The binder covers a surface of a bacterial phage tail assembly chaperone-like domain-containing protein made up of a short helix, the loops around it and a nearby strand. The target's helix offers valine, leucine and arginine side chains, while proline, tryptophan and glutamates lie at the other end of the patch. All structures and binding outcomes described here come from computational prediction, and none has been measured.

Target sequence: MYVLAPNNVVQTWPYSIVQLRLDNPETSFPDNIYDPETVSDELLASYNVFPVAPTTAPAYNEQTQRVEEVNPTFDGSTWSEGWQIIALTPEQQQQKTETKAYEVRQERDKLLEKCDWTQLPDTPVDPAAWTTYRQNLRNVPQQAGFPWSVTWPIPPLT

Starting binder: QSRREQFRQAIEILFRAIREREYLEREIRKKGYISKRDQKLLQQLMKQEEKLLSEIFEFLLEELFQ

The two are predicted to dock like this:
């Protein structure tokens, strides 16, 4: 990935080698212009084109925040991917909480389905233990921390 | 630069843009979501492909009707 950054100020991001050729139609570029491993950094720099190093998005609170990619940053030697953490509005937080609640209920239902066989007659299981486990699963939405802080019951040994 | 050289370059640049777009589409499918950067890059590549196709078509029409 490249940035077009005259005087180290971002003009265009992202910026492709295809765009470089379209912006300079009278220039005959070398065949390796598309190869990031062999292309001359000095050649690209003469057109104000710089490689951008990938970075990991910062940690954020999924309940109250979102992350988005922004223009790359220059540290004096290297351009790197940039990130911004954005606070969610109360409406956005409510919508995120509703989505999380749906996801937790789906996981609970999946865990219940996995142990449906324990409810059949004559299965070689402890029926009291499995009834308790399944009731604890059904009660997950009633936990004080639901949906963001959930304690999952541990299934009985078989 | 001759007209033939410009035409050859336009074709080469077009095929390069197509390969880059196909690569990006495969990477999006592998990760399972599309970022704002991915959307911008797809739009840029599609716009570049349309421009190059139009230029190639105009060149072919000029050669045909000389």
């Amino acid at each position: 990935m490249y940035v077009l950054a005259p005087n180290n100020v971002v003009q265009t991001w992202p910026y492709s080698i295809v765009q470089l050729r379209l912006d300079n139609p009278e220039t005959s570029f070398p065949d390796n212009i598309y190869d990031p491993e062999t292309v001359s950094d000095e050649l690209l720099a003469s057109y104000n084109v710089f490689p951008v190093a990938p970075t990991t998005a910062p940690a954020y609170n999924e309940q109250t925040q979102r992350v988005e990619e922004v223009n790359p940053t220059f540290d004096g030697s290297t351009w790197s991917e940039g990130w911004q953490i954005i606070a969610l509005t109360p409406e956005q937080q409510q919508q995120k909480t509703e989505t999380k609640a749906y996801e937790v209920r789906q996981e609970r239902d999946k865990l219940l389905e996995k142990c449906d066989w324990t409810q059949l007659p004559d299965t070689p299981v402890d029926p009291a233990a499995w009834t308790t486990y399944r009731q604890n699963l059904r009660n997950v939405p009633q936990q004080a921390g639901f949906p963001w802080s959930v304690t999952w019951p541990i299934p009985p040994l078989t | 630069q001759s007209r033939r050289e410009q035409f050859r370059q336009a074709i080469e640049i077009l095929f390069r843009a197509i390969r880059e777009r196909e690569y990006l589409e495969r990477e999006i499918r592998k990760k399972g979501y599309i970022s704002k950067r991915d959307q911008k890059l797809l739009q840029q590549l599609m716009k570049q492909e349309e421009k190059l196709l139009s230029e190639i078509f105009e060149f072919l029409l000029e050669e045909l009707f000389q």

The binder is a 66-residue miniprotein that meets the target with two helices. Each trial makes one or more replacements in the template, the best design so far, and is compared with it. Replacements are always in the binder, and residue labels belong to the target unless marked as the binder's.

Trial 1 combines Q to R at position 9, R to N at 16 and L to I at 41. The variant is predicted to bind far less strongly than the template, and it has no reliable placement on the target. Binder Q9 only grazes R21 and P25, binder R16 rests on Y34, and binder L41 lies against M1 and P14. Charge repulsion from R21 or a shortened reach toward Y34 could contribute, but the effects cannot be separated.

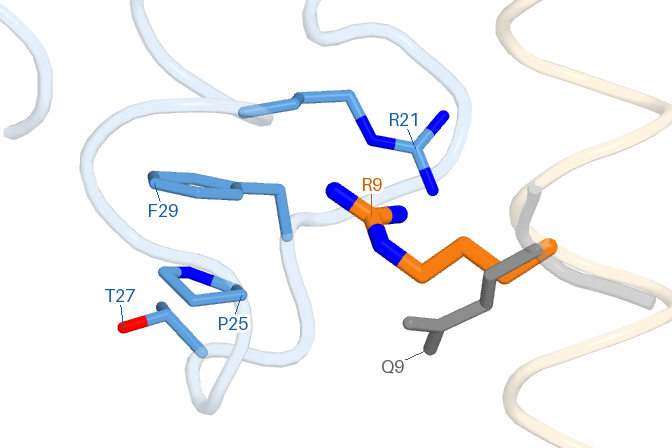
Q to R at position 9, overlaid on the template's pose near target R21 and P25, with the old side chain gray, the new one orange and target residues blue. In every panel, a dashed line is a polar contact in that particular model; the description keeps to bonds found in a majority of the models.

In trial 2, E to L at position 12 with I to D at 13 is predicted to be highly detrimental to binding. Both original residues, on the first helix, engage R21: the glutamate by a salt bridge and the isoleucine by packing. The variant finds no convincing pose, which suggests that the charged and nonpolar roles cannot simply trade places.

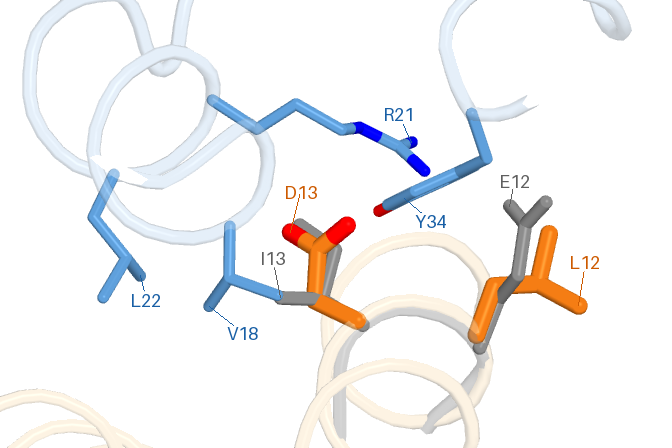
E to L at 12 and I to D at 13, overlaid on the template's pose beside target V18, R21 and L22.

For trial 3, Q to K at position 9 with Q to R at 44, the computed outcome is a loss. Binder Q44, on the second helix, hydrogen-bonds to the backbone of P14. Arginine may be too long to reproduce that bond, and lysine brings positive charge near R21, though the variant's uncertain placement leaves both ideas unconfirmed.

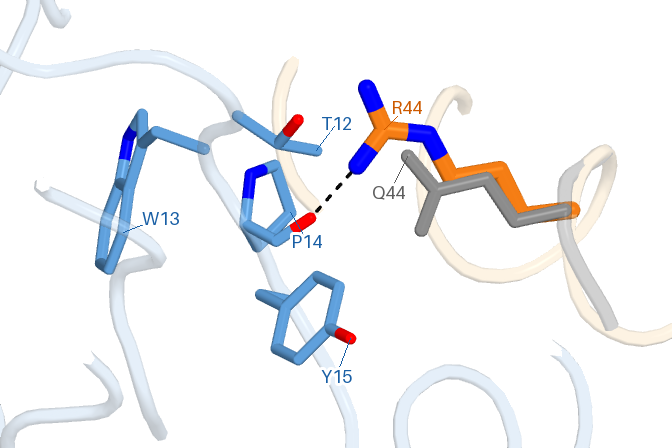
Q to R at 44, with target W13, P14 and Y15.

Trial 4 makes L to E at position 41 and L to I at 52, and the variant is expected to bind less tightly than the template. No dependable complex emerges. The original leucines cover nonpolar groups, M1 and P14 for the first and L22 for the second, so a carboxylate at 41 is plausibly a poor match.

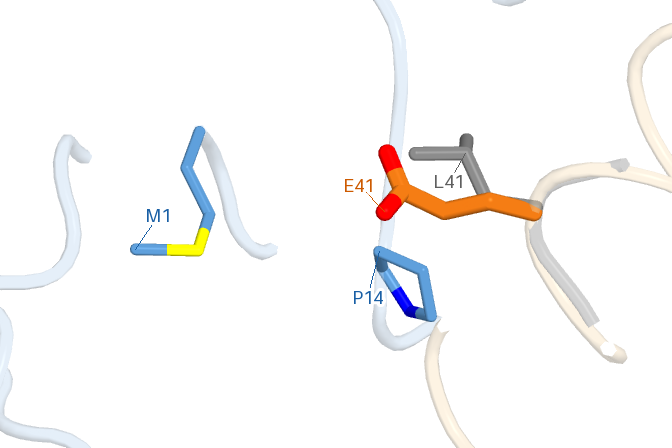
L to E at 41, beside target M1 and P14.

In trial 5, Q to N at position 48 with L to F at 52 does great harm to predicted binding. Binder Q48 lies against V18 and L22 and hydrogen-bonds to Q19, while binder L52 also meets L22. A shorter amide and a bulkier ring may fit this helix badly, but there is no trustworthy pose to inspect.

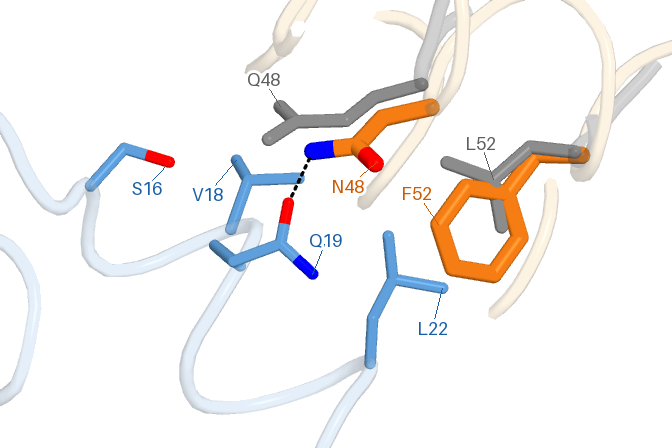
Q to N at 48 and L to F at 52, facing target V18, Q19 and L22.

Trial 6 brings together E to N at position 12, A to Y at 17 and E to V at 20. Modelled binding is much weaker than the template's, and the variant does not dock convincingly. Asparagine cannot form the salt bridge to R21, and tyrosine may crowd V18 where only a methyl group sits in the template. Binder E20 has just marginal contact with S16, V18 and Y34.

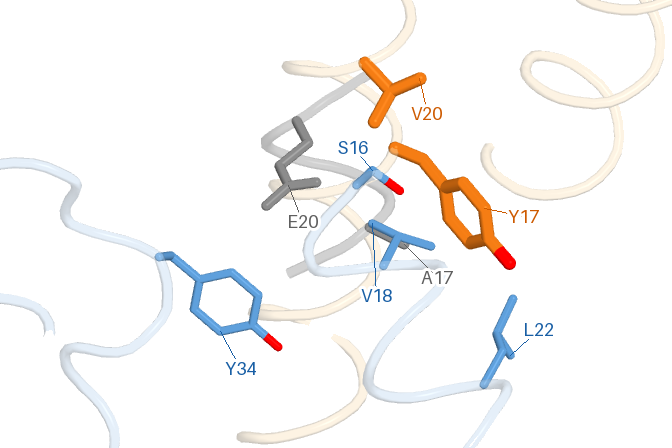
A to Y at 17 and E to V at 20, near target S16, V18 and Y34.

In trial 7, R to H at position 16 with E to K at 22 is predicted to benefit binding. Histidine packs against Y34, as arginine does, and position 22 has no lasting contact in either form. Binder L41 loses touch with P14. These contacts do not explain the gain, and neither replacement can claim it alone. Both enter the template.

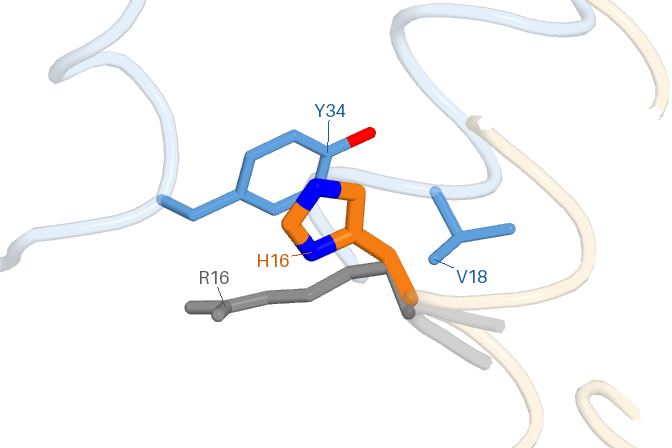
R to H at 16, with target V18 and Y34.

Trial 8 pairs I to Q at position 13 with Q to L at 44, and the computed result is a large loss. Binder I13 now nestles among V18, R21 and L22, a largely nonpolar setting for an amide. Leucine at 44, conversely, cannot donate the side-chain hydrogen bond to the P14 backbone. Either mismatch could explain why the variant has no settled position.

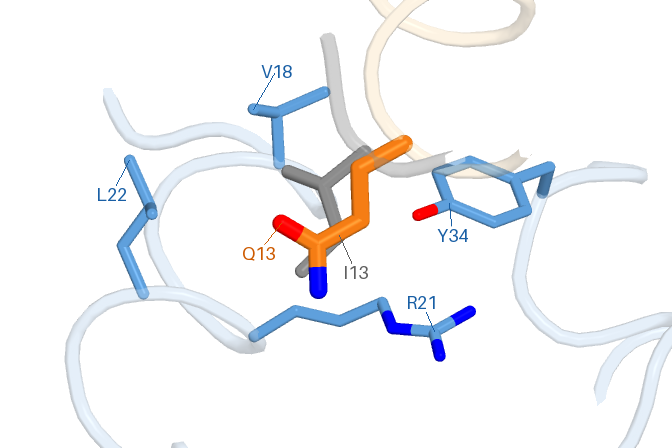
I to Q at 13, among target V18, R21 and L22.

Trial 9 has E to T at position 12, E to P at 20 and L to Y at 41. The variant is expected to bind far less tightly, with no credible pose. Threonine gives up the charge that pairs with R21, proline tends to disrupt a helix, and tyrosine needs more room than the leucine touching M1.

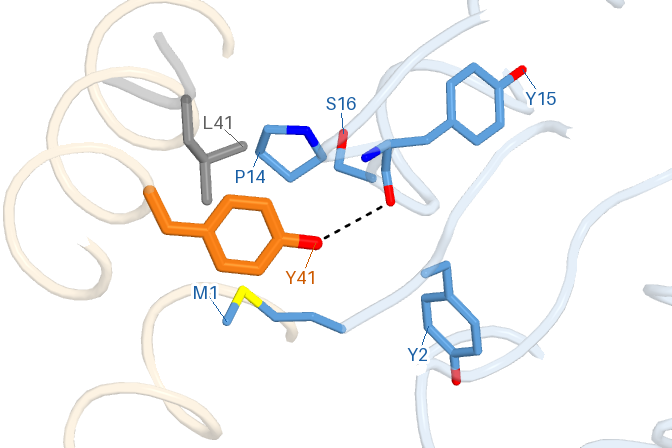
L to Y at 41, near target M1, P14 and S16.

In trial 10, A to V at position 17 harms predicted binding. Valine still touches V18, but binder Q48 loses its own contact there, while binder K36 and L41 pick up E68 and P14. The likely reading is that the helices have little space around V18, and even a modestly larger side chain shifts their fit.

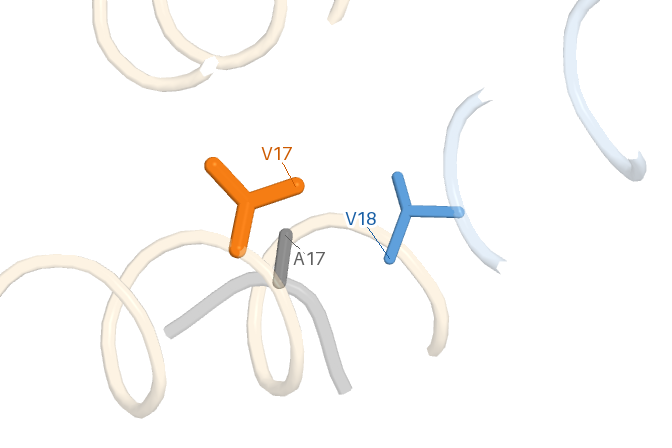
A to V at 17, against target V18.

Trial 11 tests K to F at position 40, and the variant is modelled as binding much more weakly than the template. The lysine lies against P14. Aromatic rings often pack well on proline, yet this variant cannot be placed with confidence, suggesting that the site needs lysine's flexibility or charge.

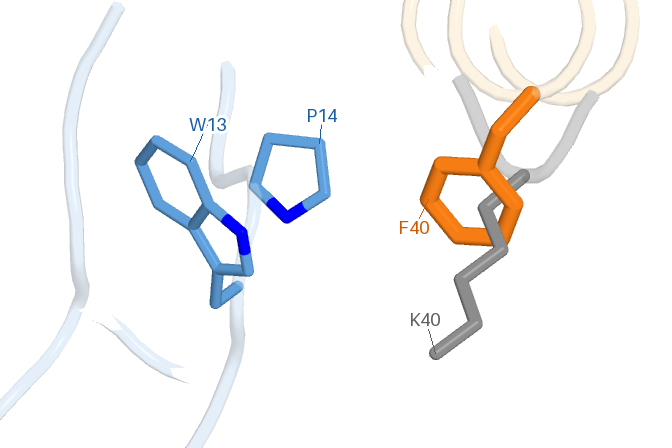
K to F at 40, beside target W13 and P14.

In trial 12, the combination of A to E at position 17, R to L at 37 and Q to K at 48 is predicted to be severely detrimental. Binder R37 packs against M1, W13 and E69 and forms salt bridges with E69 and E81, which leucine cannot do. The other replacements put charges beside nonpolar V18. With no reliable complex, their shares of the loss are unknown.

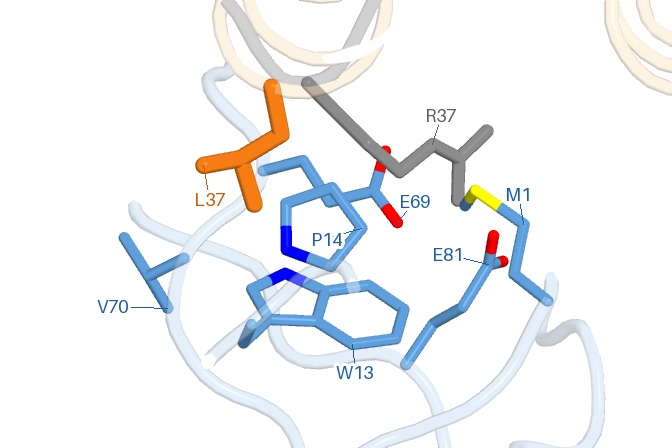
R to L at 37, with target M1, W13, E69 and E81.

For trial 13, H to Y at position 16, the computed outcome is a loss. Tyrosine keeps the packing on Y34, and binder R37 even adds a backbone hydrogen bond to E69. The smaller ring is preferred, although the contacts do not show why.

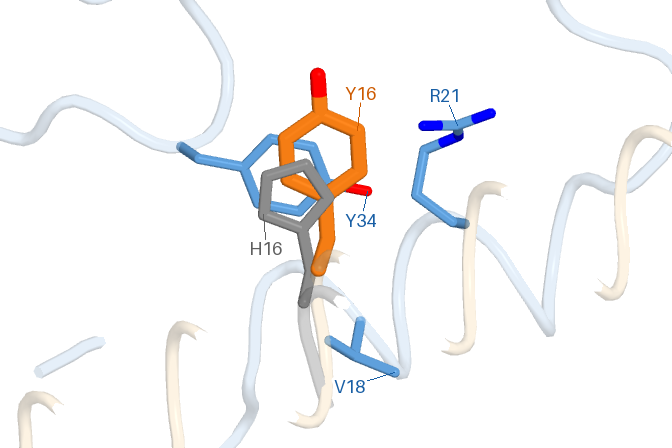
H to Y at 16, near target R21 and Y34.

Trial 14 combines E to A at position 12, I to V at 13 and L to F at 41, giving a variant expected to bind less tightly than the template. Alanine loses the salt bridge to R21, and valine keeps V18 and R21 but falls short of L22. Phenylalanine extends from M1 to P14 and S16, and binder K36 and K40 gain contacts with E68 and the W13 backbone. The losses on the first helix appear to outweigh these additions.

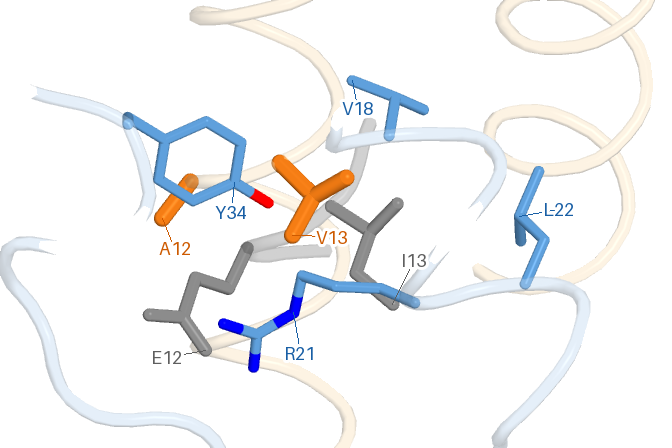
E to A at 12 and I to V at 13, facing target V18, R21 and L22.

In trial 15, S to L at position 35 improves predicted binding. The serine, in the loop between the binder's helices, merely brushes E69, whereas leucine packs against W83. Binder R37 gains a backbone hydrogen bond to E69 and packing on E81, and binder L45 reaches V18, though binder L52 slips off L22. The nonpolar side chain may help seat this end of the binder, and it is carried forward.

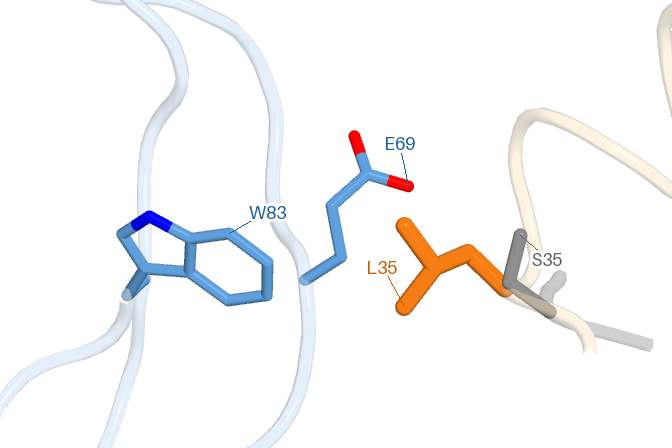
S to L at 35, with target E69 and W83.

Trial 16 makes R to L at position 37 alone, and modelled binding falls far below the template's. Leucine still touches W13, P14 and E69, but loses M1, the salt bridge to E81 and the backbone hydrogen bond to E69. Binder L45 also leaves V18, and new contacts from binder I13, K40 and L41 do not compensate. Arginine's reach and charge both seem to matter in this acidic corner.

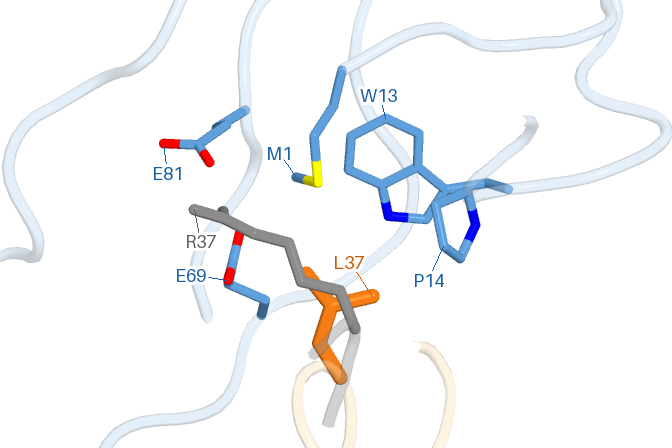
R to L at 37, surrounded by target M1, W13, P14, E69 and E81.

In trial 17, Q to M at position 9 with Q to L at 44 is predicted to be detrimental. Methionine gains packing on P25 and leucine on Q19, but the hydrogen bond from 44 to the P14 backbone disappears. Binder R37 also loses its P14 contact and its backbone bond to E69. Added nonpolar contact seems a poor exchange for these interactions.

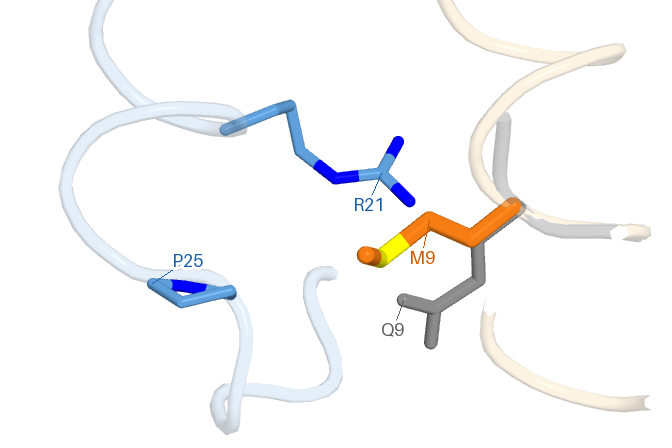
Q to M at 9, near target R21 and P25.

For trial 18, E to D at position 12, R to K at 19 and Q to A at 48, the computed outcome is a gain. Aspartate retains the salt bridge to R21 without the glutamate's close approach to like-charged D31, and position 19 stays out of steady contact. Alanine gives up the hydrogen bond to Q19 and only skims V18 and L22. Meanwhile, binder Q44 gains hydrogen bonds to the side chain and backbone of S16, binder L41 regains P14, and binder L35 leaves W83. Less bulk at 48 may let the second helix settle differently, but no replacement is isolated. All three join the template.

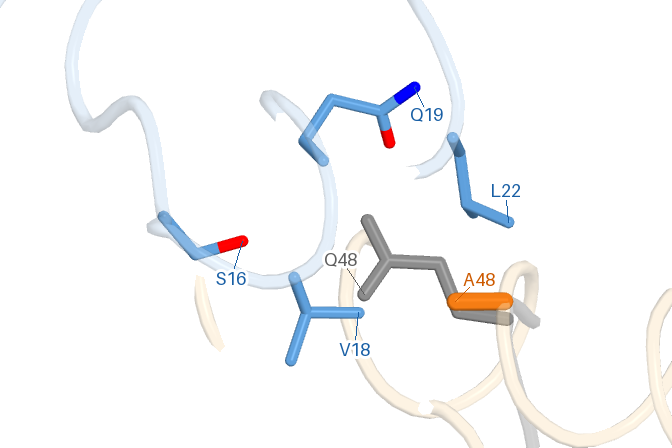
Q to A at 48, opposite target V18, Q19 and L22.

Trial 19 pairs Q to I at position 44 with L to F at 52, and the variant is expected to bind less tightly than the template. Isoleucine keeps the packing on Q19 but forfeits the hydrogen bonds to P14 and S16. Phenylalanine touches L22, as the template's leucine again does. Binder E20 gains a hydrogen bond to S16, while binder I13 and L41 lose L22 and P14. The missing glutamine bonds are a plausible cause.

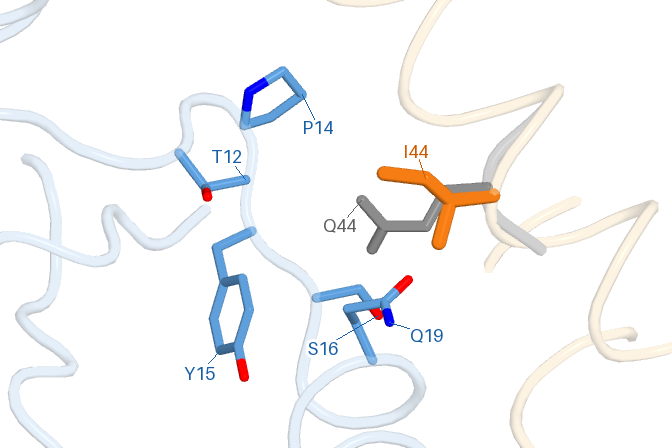
Q to I at 44, with target P14, S16 and Q19.

The best design is the template from trial 18, with D12, H16, K19, K22, L35 and A48 as the binder's new residues. It has a confidently modelled interface and is predicted to bind far better than the starting design.

Final binder: QSRREQFRQAIDILFHAIKERKYLEREIRKKGYILKRDQKLLQQLMKAEEKLLSEIFEFLLEELFQ

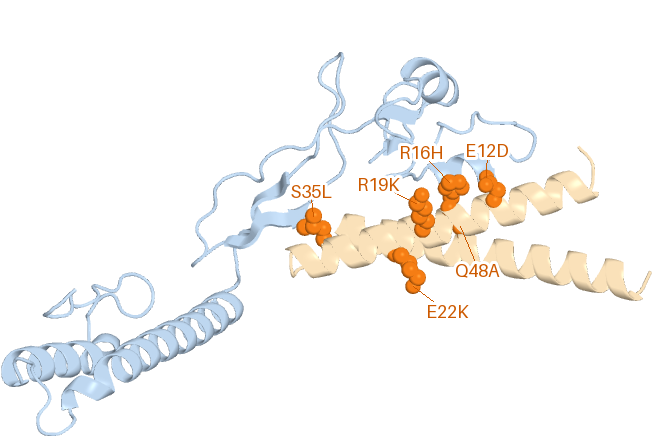
The final complex, with the target pale blue, the binder pale orange and side chains that differ from the start shown as orange spheres.

The predictions favor a binder with charged residues at both ends of the patch and closely fitted packing between them. On the first helix, that means an acid at 12 for target R21, isoleucine at 13 for R21 and L22, histidine over tyrosine at 16 for Y34, and a small alanine at 17 for V18. On the second, it means arginine at 37 for E69 and E81, lysine at 40 beside P14, glutamine at 44 to hydrogen-bond with P14 and S16, and leucines at 41, 45 and 52 for P14, V18 and L22. Leucine is favored over serine at 35, although its W83 contact does not persist, and alanine is accommodated at 48.

Single replacements argue against leucine at 37, phenylalanine at 40 and added bulk at 17. Combined replacements argue, less directly, against removing the charge at 12, making 13 polar or giving up glutamine at 44. Extra packing generally fails to rescue predicted binding when a salt bridge or the hydrogen bonds from position 44 are lost.